# Editing a minibinder against a YtkA-like domain

The site on this YtkA-like domain-containing protein from Rhodospirillaceae poses a mixed chemical problem. It is mostly loop, with greasy methionines and a tryptophan lying beside exposed backbone, polar side chains and an aspartate. A binder has to cover the nonpolar surface without leaving the polar groups unpartnered. All structures and binding effects here are model predictions, and experiments might show otherwise.

Target sequence: MRVQAFVAFGLGLALLSVADGTAHADPADYRFEAVQKDVPASANTIVQLRLVQISTGKAIPNAVVFQPKMEMSMSGMAPMVTQIASGTPDGKGIYPFTADLSMTGVWMLTVSAKVQGEKATLTGAVPFTSAPNQGQMGQGQMDGMPHHH

Starting binder: MSEEERRLEEEVRRLMRRMKFFTIAMNRGEVREEELEGMREDLKRLLRKIKRSGSPKFDTDYRYFRFFLRQVERAIRRARRR

A model of the two together, with the target as the first chain:
């Protein structure tokens, strides 16, 4: 078997490629994900991101996550940017936020992050779906609505 | 469709176009307090017209404008604390 070239040469190439490409700021090795993508529609909805390193499967606990923006796109309308504030990270890779998601629908959370040991700023875009919860079903009380459905 | 309803529909579209530009500037902090207050009053006026119309045609627009009004009011409060 070409074990000759494949064994020695292949290992060297694979190790070299991993060390060169991955170890030197590979923002593609990180993913933000929603802890729970379906959330209640309210003025103070908590949404949570998990930052995961793809190559290890591990949550990243000590990132600085900043510049959150939460917006909803609606067909034929301007994108709606809502109020959002960062909460306190749990130290285990969860990064919470509080946002006004009182309009039902799909919201896109975008963030930037600095991870220790990485020079590049990461970005993430994660969708959340806001929907009425049990306490909001029934009449769908909305102040000043002339008609209820 | 009545003439009043058609006129209201035109007002809704006009405010929607204005809000698109306004939202971008507001999120950049580029809207002065006077302009925020003007938008707040225009929104309140249109919301009252929609409510008085009693037309379910504008129910989605009403919810959208109520939500946007809340964002404008928050921006006003932030501007006044500075």
């Amino acid at each position: 078997m070409r074990v000759q070239a494949f064994v020695a040469f292949g290992l060297g190439l694979a190790l070299l490629s991993v060390a060169d490409g991955t170890a030197h700021a590979d923002p593609a090795d990180y993913r933000f994900e929603a802890v729970q993508k379906d959330v209640p529609a309210s003025a103070n909805t908590i949404v949570q991101l998990r930052l995961v390193q793809i190559s290890t499967g591990k949550a990243i606990p000590n990132a600085v996550v900043f510049q959150p923006k939460m917006e909803m796109s609606m067909s034929g309308m301007a994108p709606m940017v809502t109020q959002i504030a960062s909460g306190t990270p749990d130290g285990k890779g969860i990064y919470p936020f509080t946002a006004d998601l009182s309009m039902t629908g799909v919201w896109m959370l975008t963030v930037s992050a600095k991870v220790q040991g990485e020079k590049a700023t990461l970005t993430g875009a994660v969708p959340f779906t806001s929907a009425p919860n049990q306490g909001q079903m029934g009449q769908g009380q909305m102040d000043g609505m002339p008609h209820h459905h | 469709m009545s003439e009043e309803e058609r006129r209201l529909e035109e007002e809704v579209r006009r405010l929607m176009r204005r809000m698109k530009f306004f939202t971008i500037a507001m999120n950049r902090g580029e809207v002065r307090e006077e302009e925020l207050e003007g938008m707040r009053e225009d929104l309140k006026r249109l919301l009252r017209k929609i409510k008085r119309s009693g037309s379910p045609k504008f129910d989605t627009d009403y919810r959208y404008f109520r939500f946007f009004l809340r964002q404008v009011e928050r921006a006003i409060r932030r501007a006044r604390r500075r």

The 82-residue binder faces the site with its first and third helices. Each round edits the current lead, initially this starting design, and is compared with it. Edited residues are always the binder's.

## Round 1: Met19Trp, Pro56Ser, Tyr62Trp

Met19 in helix 1 and Tyr62 in helix 3 have no stable target contacts, while Pro56, in a loop, rests against target His147. The predicted effect is negative. No reliable binding pose emerges, so the contacts cannot explain the loss.

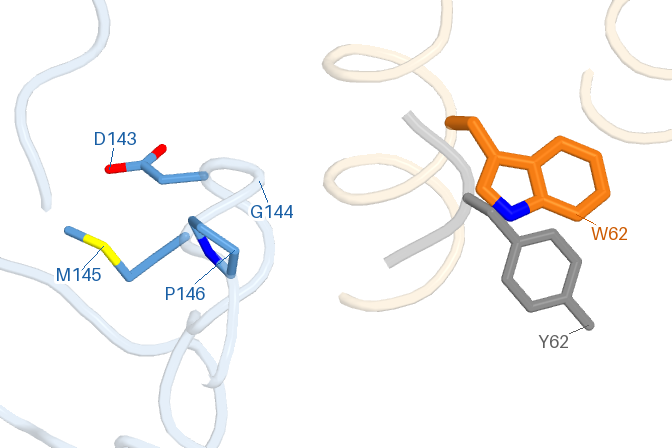
Tyr62Trp near target Asp143 to Pro146, with the old side chain gray, the new one orange and the target blue. In every panel, a dashed line is a polar contact in that particular model; the text counts only contacts that most of the models share.

## Round 2: Asn27Thr, Arg70Met, Arg74Tyr

Asn27 in helix 1 touches target Val81. In helix 3, Arg70 and Arg74 both form salt bridges with target Asp100, and hydrogen-bond to its Ser102 and Gln83, respectively. The variant scores below the current lead. Its placement is uncertain, but removing both of the aspartate's charge partners is a plausible cause.

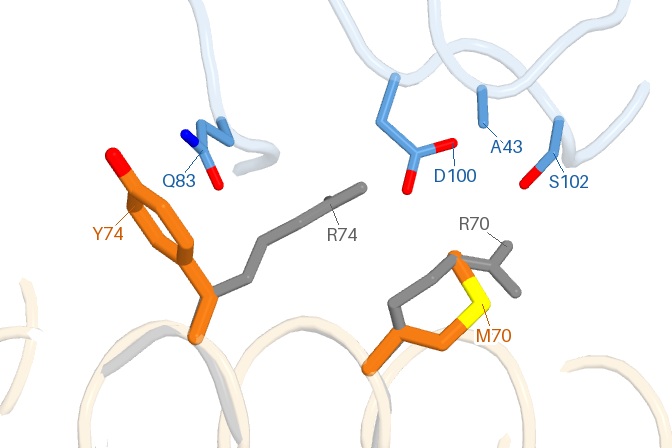
Arg74Tyr and Arg70Met, overlaid on the earlier pose, with target Ala43, Gln83, Asp100 and Ser102.

## Round 3: Tyr62Ala, Arg78Tyr

Tyr62 has no lasting target contact, and Arg78, late in helix 3, only grazes target Gln83. The pair is predicted to be harmful. There is no dependable pose, and such sparse contacts offer no explanation.

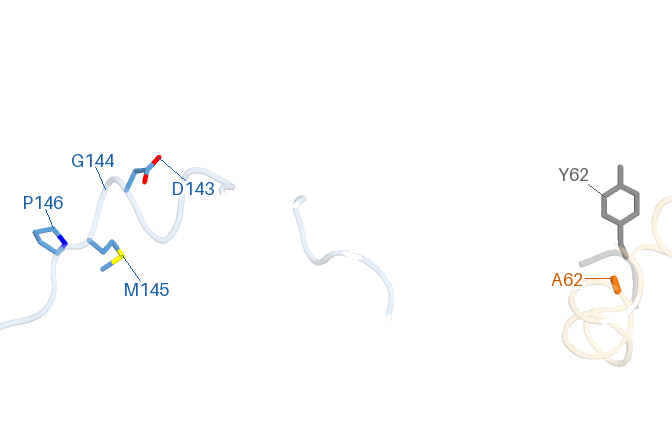
Tyr62Ala near target Asp143 to Pro146.

## Round 4: Thr23Asn

Thr23 in helix 1 just brushes target Val81. The edit brings a predicted gain and joins the current lead. Asn23 lies against Val81 and hydrogen-bonds to its backbone, while binder Met16 adds contact with target Ala78. The amide probably reaches loop backbone that the shorter threonine cannot.

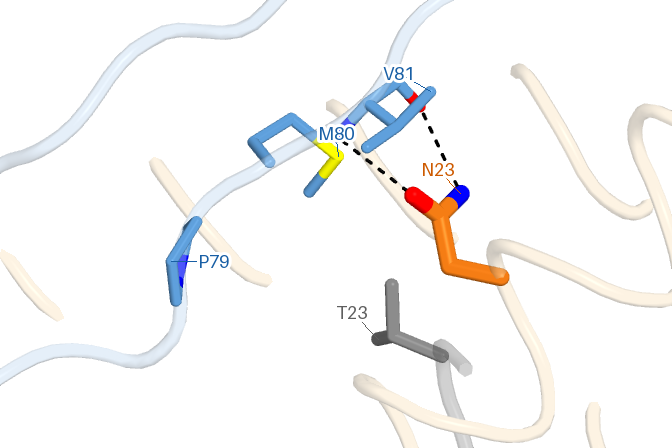
Thr23Asn beside target Pro79, Met80 and Val81.

## Round 5: Asn27Asp, Ser55Ala

Asn27 now both touches target Val81 and hydrogen-bonds to its backbone; Ser55, in a loop, has no regular target partner. The result is a predicted loss, without a trustworthy pose. Aspartate lacks the amide's hydrogen-bond donor and may be repelled by backbone carbonyls, though Ser55Ala could also contribute.

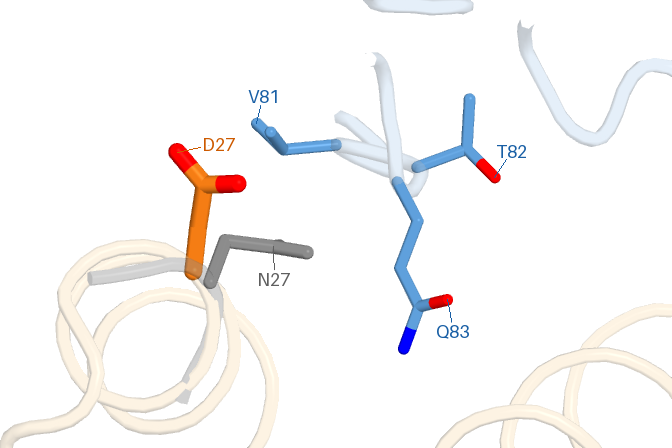
Asn27Asp, overlaid on the earlier pose, with target Val81, Thr82 and Gln83.

## Round 6: Phe67His, Gln71Leu

In helix 3, Phe67 sits against target Met80, Thr82, Asp100, Met103 and Trp107, and Gln71 hydrogen-bonds to Asp100. The predicted effect is positive, and both edits are kept.

His67 occupies the same pocket, adding hydrogen bonds to Thr82 and the backbone of Asp100 and Met103. Leu71 covers target Met80 and Thr82, while binder Arg70 loses its bond to target Ser102. A polar ring may suit this partly polar pocket, but the two edits share the credit.

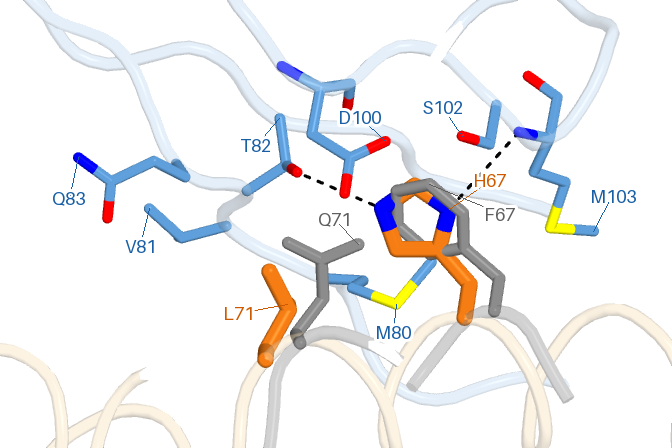
Phe67His and Gln71Leu among target Met80, Thr82, Asp100 and Met103.

## Round 7: Ile24Ala, Asn27Gln, Phe68Ala

Ile24 in helix 1 has no consistent target contact, Asn27 touches target Val81, and Phe68 in helix 3 leans on target Met80. This combination scores above the current lead and replaces it.

Gln27 extends along target Val81, Thr82 and Gln83; Ala24 makes no firm contact, and Ala68 hardly reaches Met80. Binder Asn23 shifts its backbone bond from target Val81 to Pro79, and binder Asp61 meets target Met77. Longer reach at 27 and less bulk nearby may let the loop settle differently.

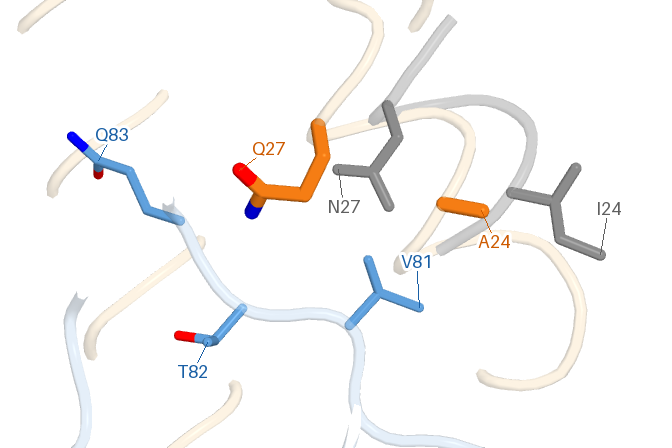
Asn27Gln and Ile24Ala with target Val81, Thr82 and Gln83.

## Round 8: Arg63Ile

Arg63 in helix 3 hydrogen-bonds to the backbone of target Thr104. The edit is predicted to be harmless, scoring about level, and the current lead stands. Ile63 only skims target Met103, and binder Arg78 loses a hydrogen bond to target Gln83. Both lost bonds seem dispensable, perhaps because water competes well at the interface's edge.

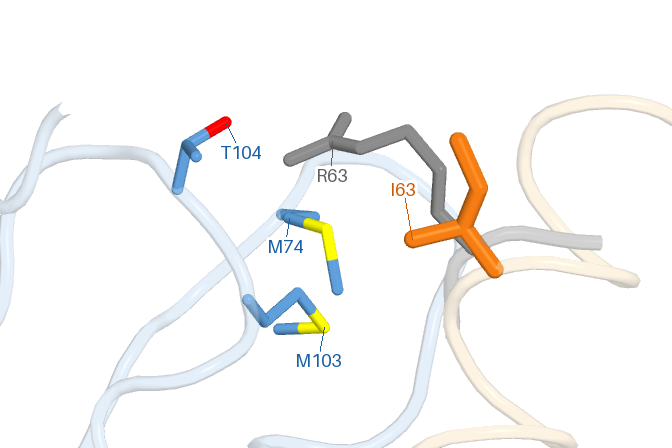
Arg63Ile near target Met74, Met103 and Thr104.

## Round 9: Met16Phe, Gln27Leu, Asp61Phe

Met16 in helix 1 contacts target Met77 and Ala78, Gln27 follows target Val81 to Gln83, and Asp61 in helix 3 touches Met77. A large predicted loss follows, with no credible pose. Two new rings might crowd Met77, and leucine cannot hydrogen-bond to the loop through its side chain.

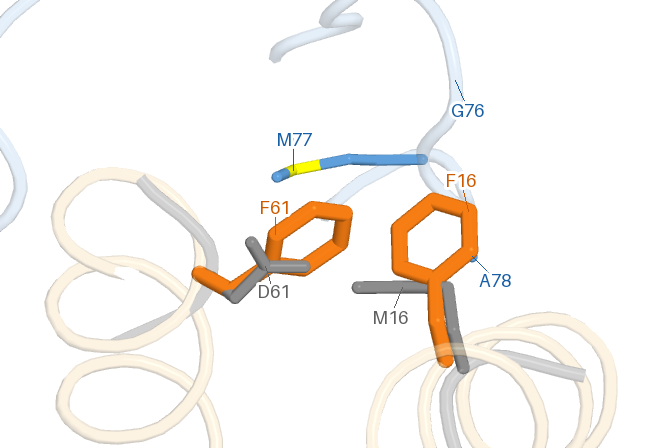
Met16Phe and Asp61Phe, overlaid on the earlier pose, with target Gly76, Met77 and Ala78.

## Round 10: Met19Phe, His67Trp, Arg74His

Met19 lightly touches target Ala78, and His67 fills its pocket, bonded to target Thr82. Arg74 pairs with target Asp100 and hydrogen-bonds to Asn44, Gln83 and the Ala43 backbone. The variant scores far below the current lead and cannot be placed reliably. Tryptophan may overfill the pocket, and histidine lacks arginine's reach and dependable charge.

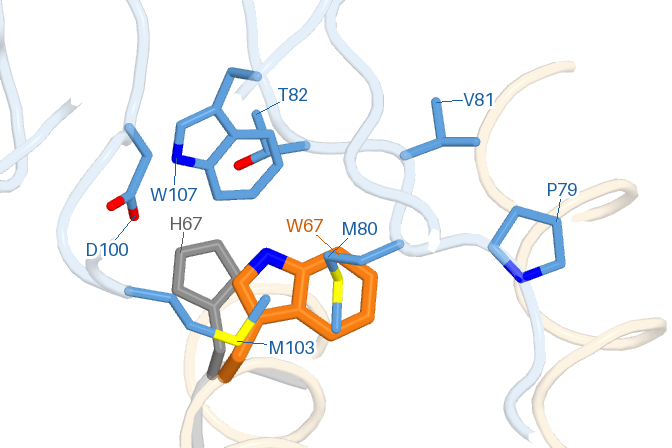
His67Trp, overlaid on the earlier pose, with target Met80, Thr82, Asp100, Met103 and Trp107.

## Round 11: Asn23Met, Arg70Thr, Arg78His

Asn23 bonds to the backbone of target Pro79. Arg70 pairs with target Asp100 and again bonds to Ser102, while Arg78 bonds to target Gln83. The predicted effect is strongly negative. No pose is dependable, but giving up several polar links at once is a likely cause.

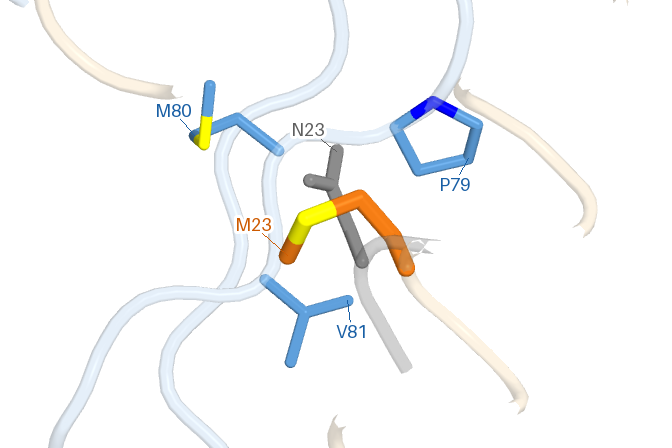
Asn23Met, overlaid on the earlier pose, with target Pro79, Met80 and Val81.

## Round 12: His67Phe, Ala68Phe, Leu71Gln

These edits restore three starting residues. His67 bonds to target Thr82, Ala68 grazes target Met80, and Leu71 lies against Thr82 and target Asp100. The reversal is predicted to be very harmful.

Phe67 fills the pocket without the hydrogen bond, Phe68 meets Met80, and Gln71 bonds to Thr82, Asp100 and the target's Gln83 backbone. Binder Asp61, Arg63 and Tyr64 each lose a contact, suggesting that the added bulk shifts helix 3 at a cost that glutamine's bonds cannot repay.

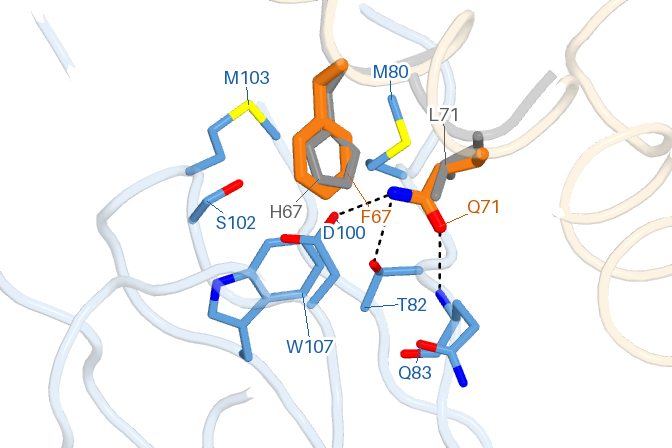
His67Phe and Leu71Gln among target Met80, Thr82, Gln83, Asp100 and Trp107.

## Round 13: Ala68Arg, Arg70Phe

Ala68 sits just at the edge of target Met80, and Arg70 links to target Asp100 and Ser102. The predicted loss is large, and the pose is unresolved. Phenylalanine cannot form the salt bridge, and arginine at 68 may force bulk and charge against the methionine.

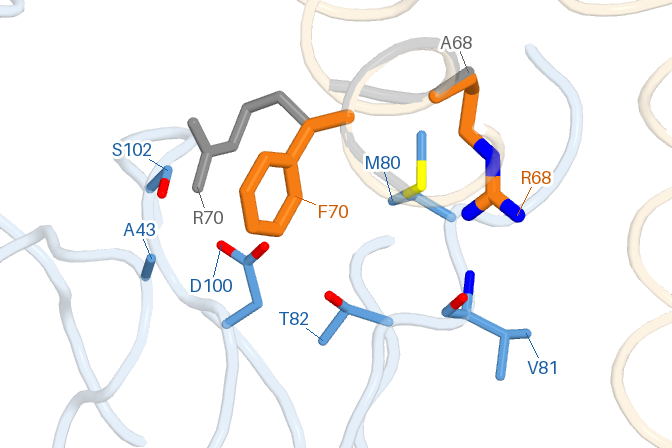
Ala68Arg and Arg70Phe, overlaid on the earlier pose, with target Met80, Thr82, Asp100 and Ser102.

## Round 14: Gln27Phe, His67Tyr

Gln27 runs along target Val81 to Gln83, and His67 bonds to target Thr82. The pair scores far below the current lead.

Phe27 touches target Val81 and Lys69 but leaves Thr82 and Gln83. Tyr67 keeps the Thr82 bond and adds one to the target's Asp100 backbone, yet binder Asp61, Arg63 and Tyr64 again lose contacts. Ring size may matter as well as hydrogen bonding, though Phe27 could be responsible instead.

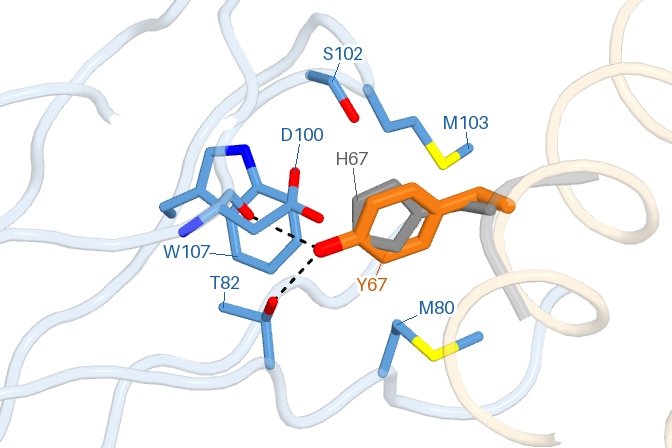
His67Tyr among target Met80, Thr82, Asp100, Met103 and Trp107.

## Round 15: Met16Ser, Met19Phe

Met16 rests on target Met77 and Ala78, while Met19 scarcely reaches Ala78. Together the edits are predicted to be helpful, and both enter the current lead.

Ser16 keeps only faint contact, and Phe19 lies against target Met80. Binder Asn23 returns to the target's Val81 backbone, while Gln27 trades packing for backbone bonds to Val81 and Thr82. Moving bulk one turn along helix 1 may align these amides better. Met19Phe also appears in round 10, whose loss therefore more likely stems from its other edits.

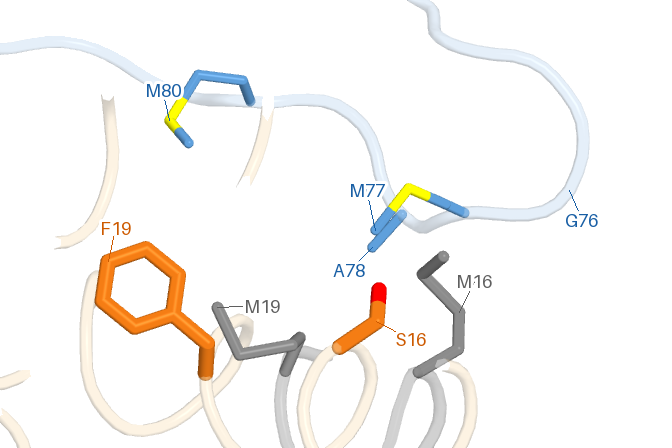
Met16Ser and Met19Phe with target Gly76, Met77, Ala78 and Met80.

## Round 16: Arg63Pro, His67Phe

Arg63 touches target Met103 and bonds to the Thr104 backbone; His67 bonds to target Thr82. The predicted effect is heavily negative, so neither edit is kept.

Pro63 only brushes Met103, Phe67 packs without hydrogen bonding, and binder Gln27 loses its Thr82 backbone bond. Since isoleucine is tolerated at 63, helix distortion by proline or the loss of histidine seems likelier to matter than the missing arginine.

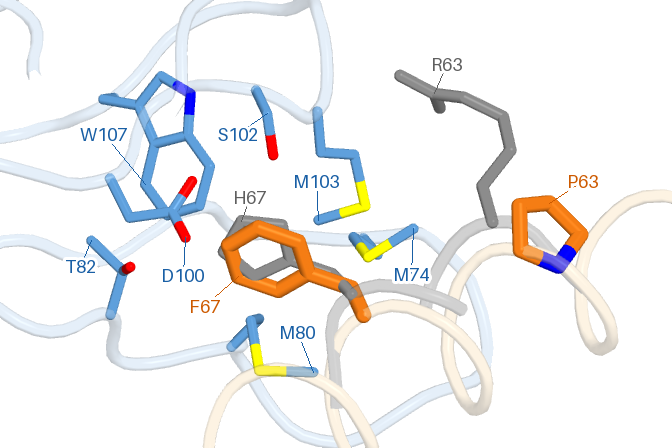
Arg63Pro and His67Phe with target Met80, Thr82, Asp100, Met103 and Trp107.

## What this target wants from a binder

The best design comes from round 15 and carries Met16Ser, Met19Phe, Thr23Asn, Ile24Ala, Asn27Gln, Phe67His, Phe68Ala and Gln71Leu. It scores far above the start, with a confidently predicted interface.

Final binder: MSEEERRLEEEVRRLSRRFKFFNAAMQRGEVREEELEGMREDLKRLLRKIKRSGSPKFDTDYRYFRHALRLVERAIRRARRR

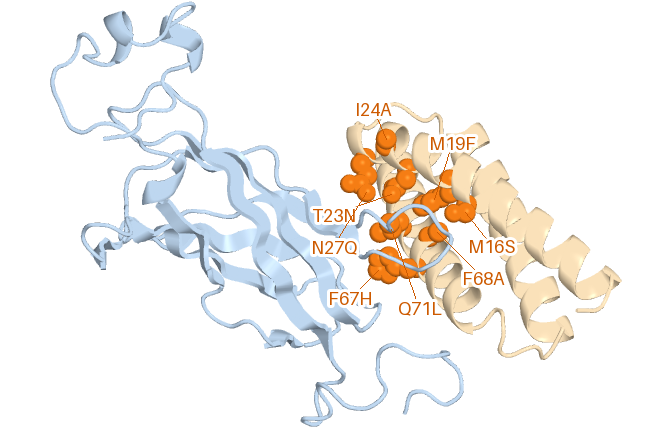
The final complex, with the target pale blue, the binder pale orange and side chains that differ from the start as orange spheres.

The predictions favor a compact polar ring, His67, in the pocket formed by target Met80, Thr82, Asp100, Met103 and Trp107. Beside it they favor nonpolar Leu71 and two long, positive side chains, Arg70 and Arg74, paired with the target's Asp100. On helix 1, the amides Asn23 and Gln27 suit the exposed backbone of target Val81 and Thr82. Binder Phe19, Tyr64 and Phe65 supply aromatic cover for the target's Met74, Met77 and Met80, with small residues at 16, 24 and 68. Position 63 tolerates arginine or isoleucine.

The predictions disfavor larger rings at 67, bulk at 68, replacing either Arg70 or Arg74, acidic or greasy residues at 27, and proline within helix 3. These cautions all rest on combined edits, so each is an inference that a single substitution would still need to test.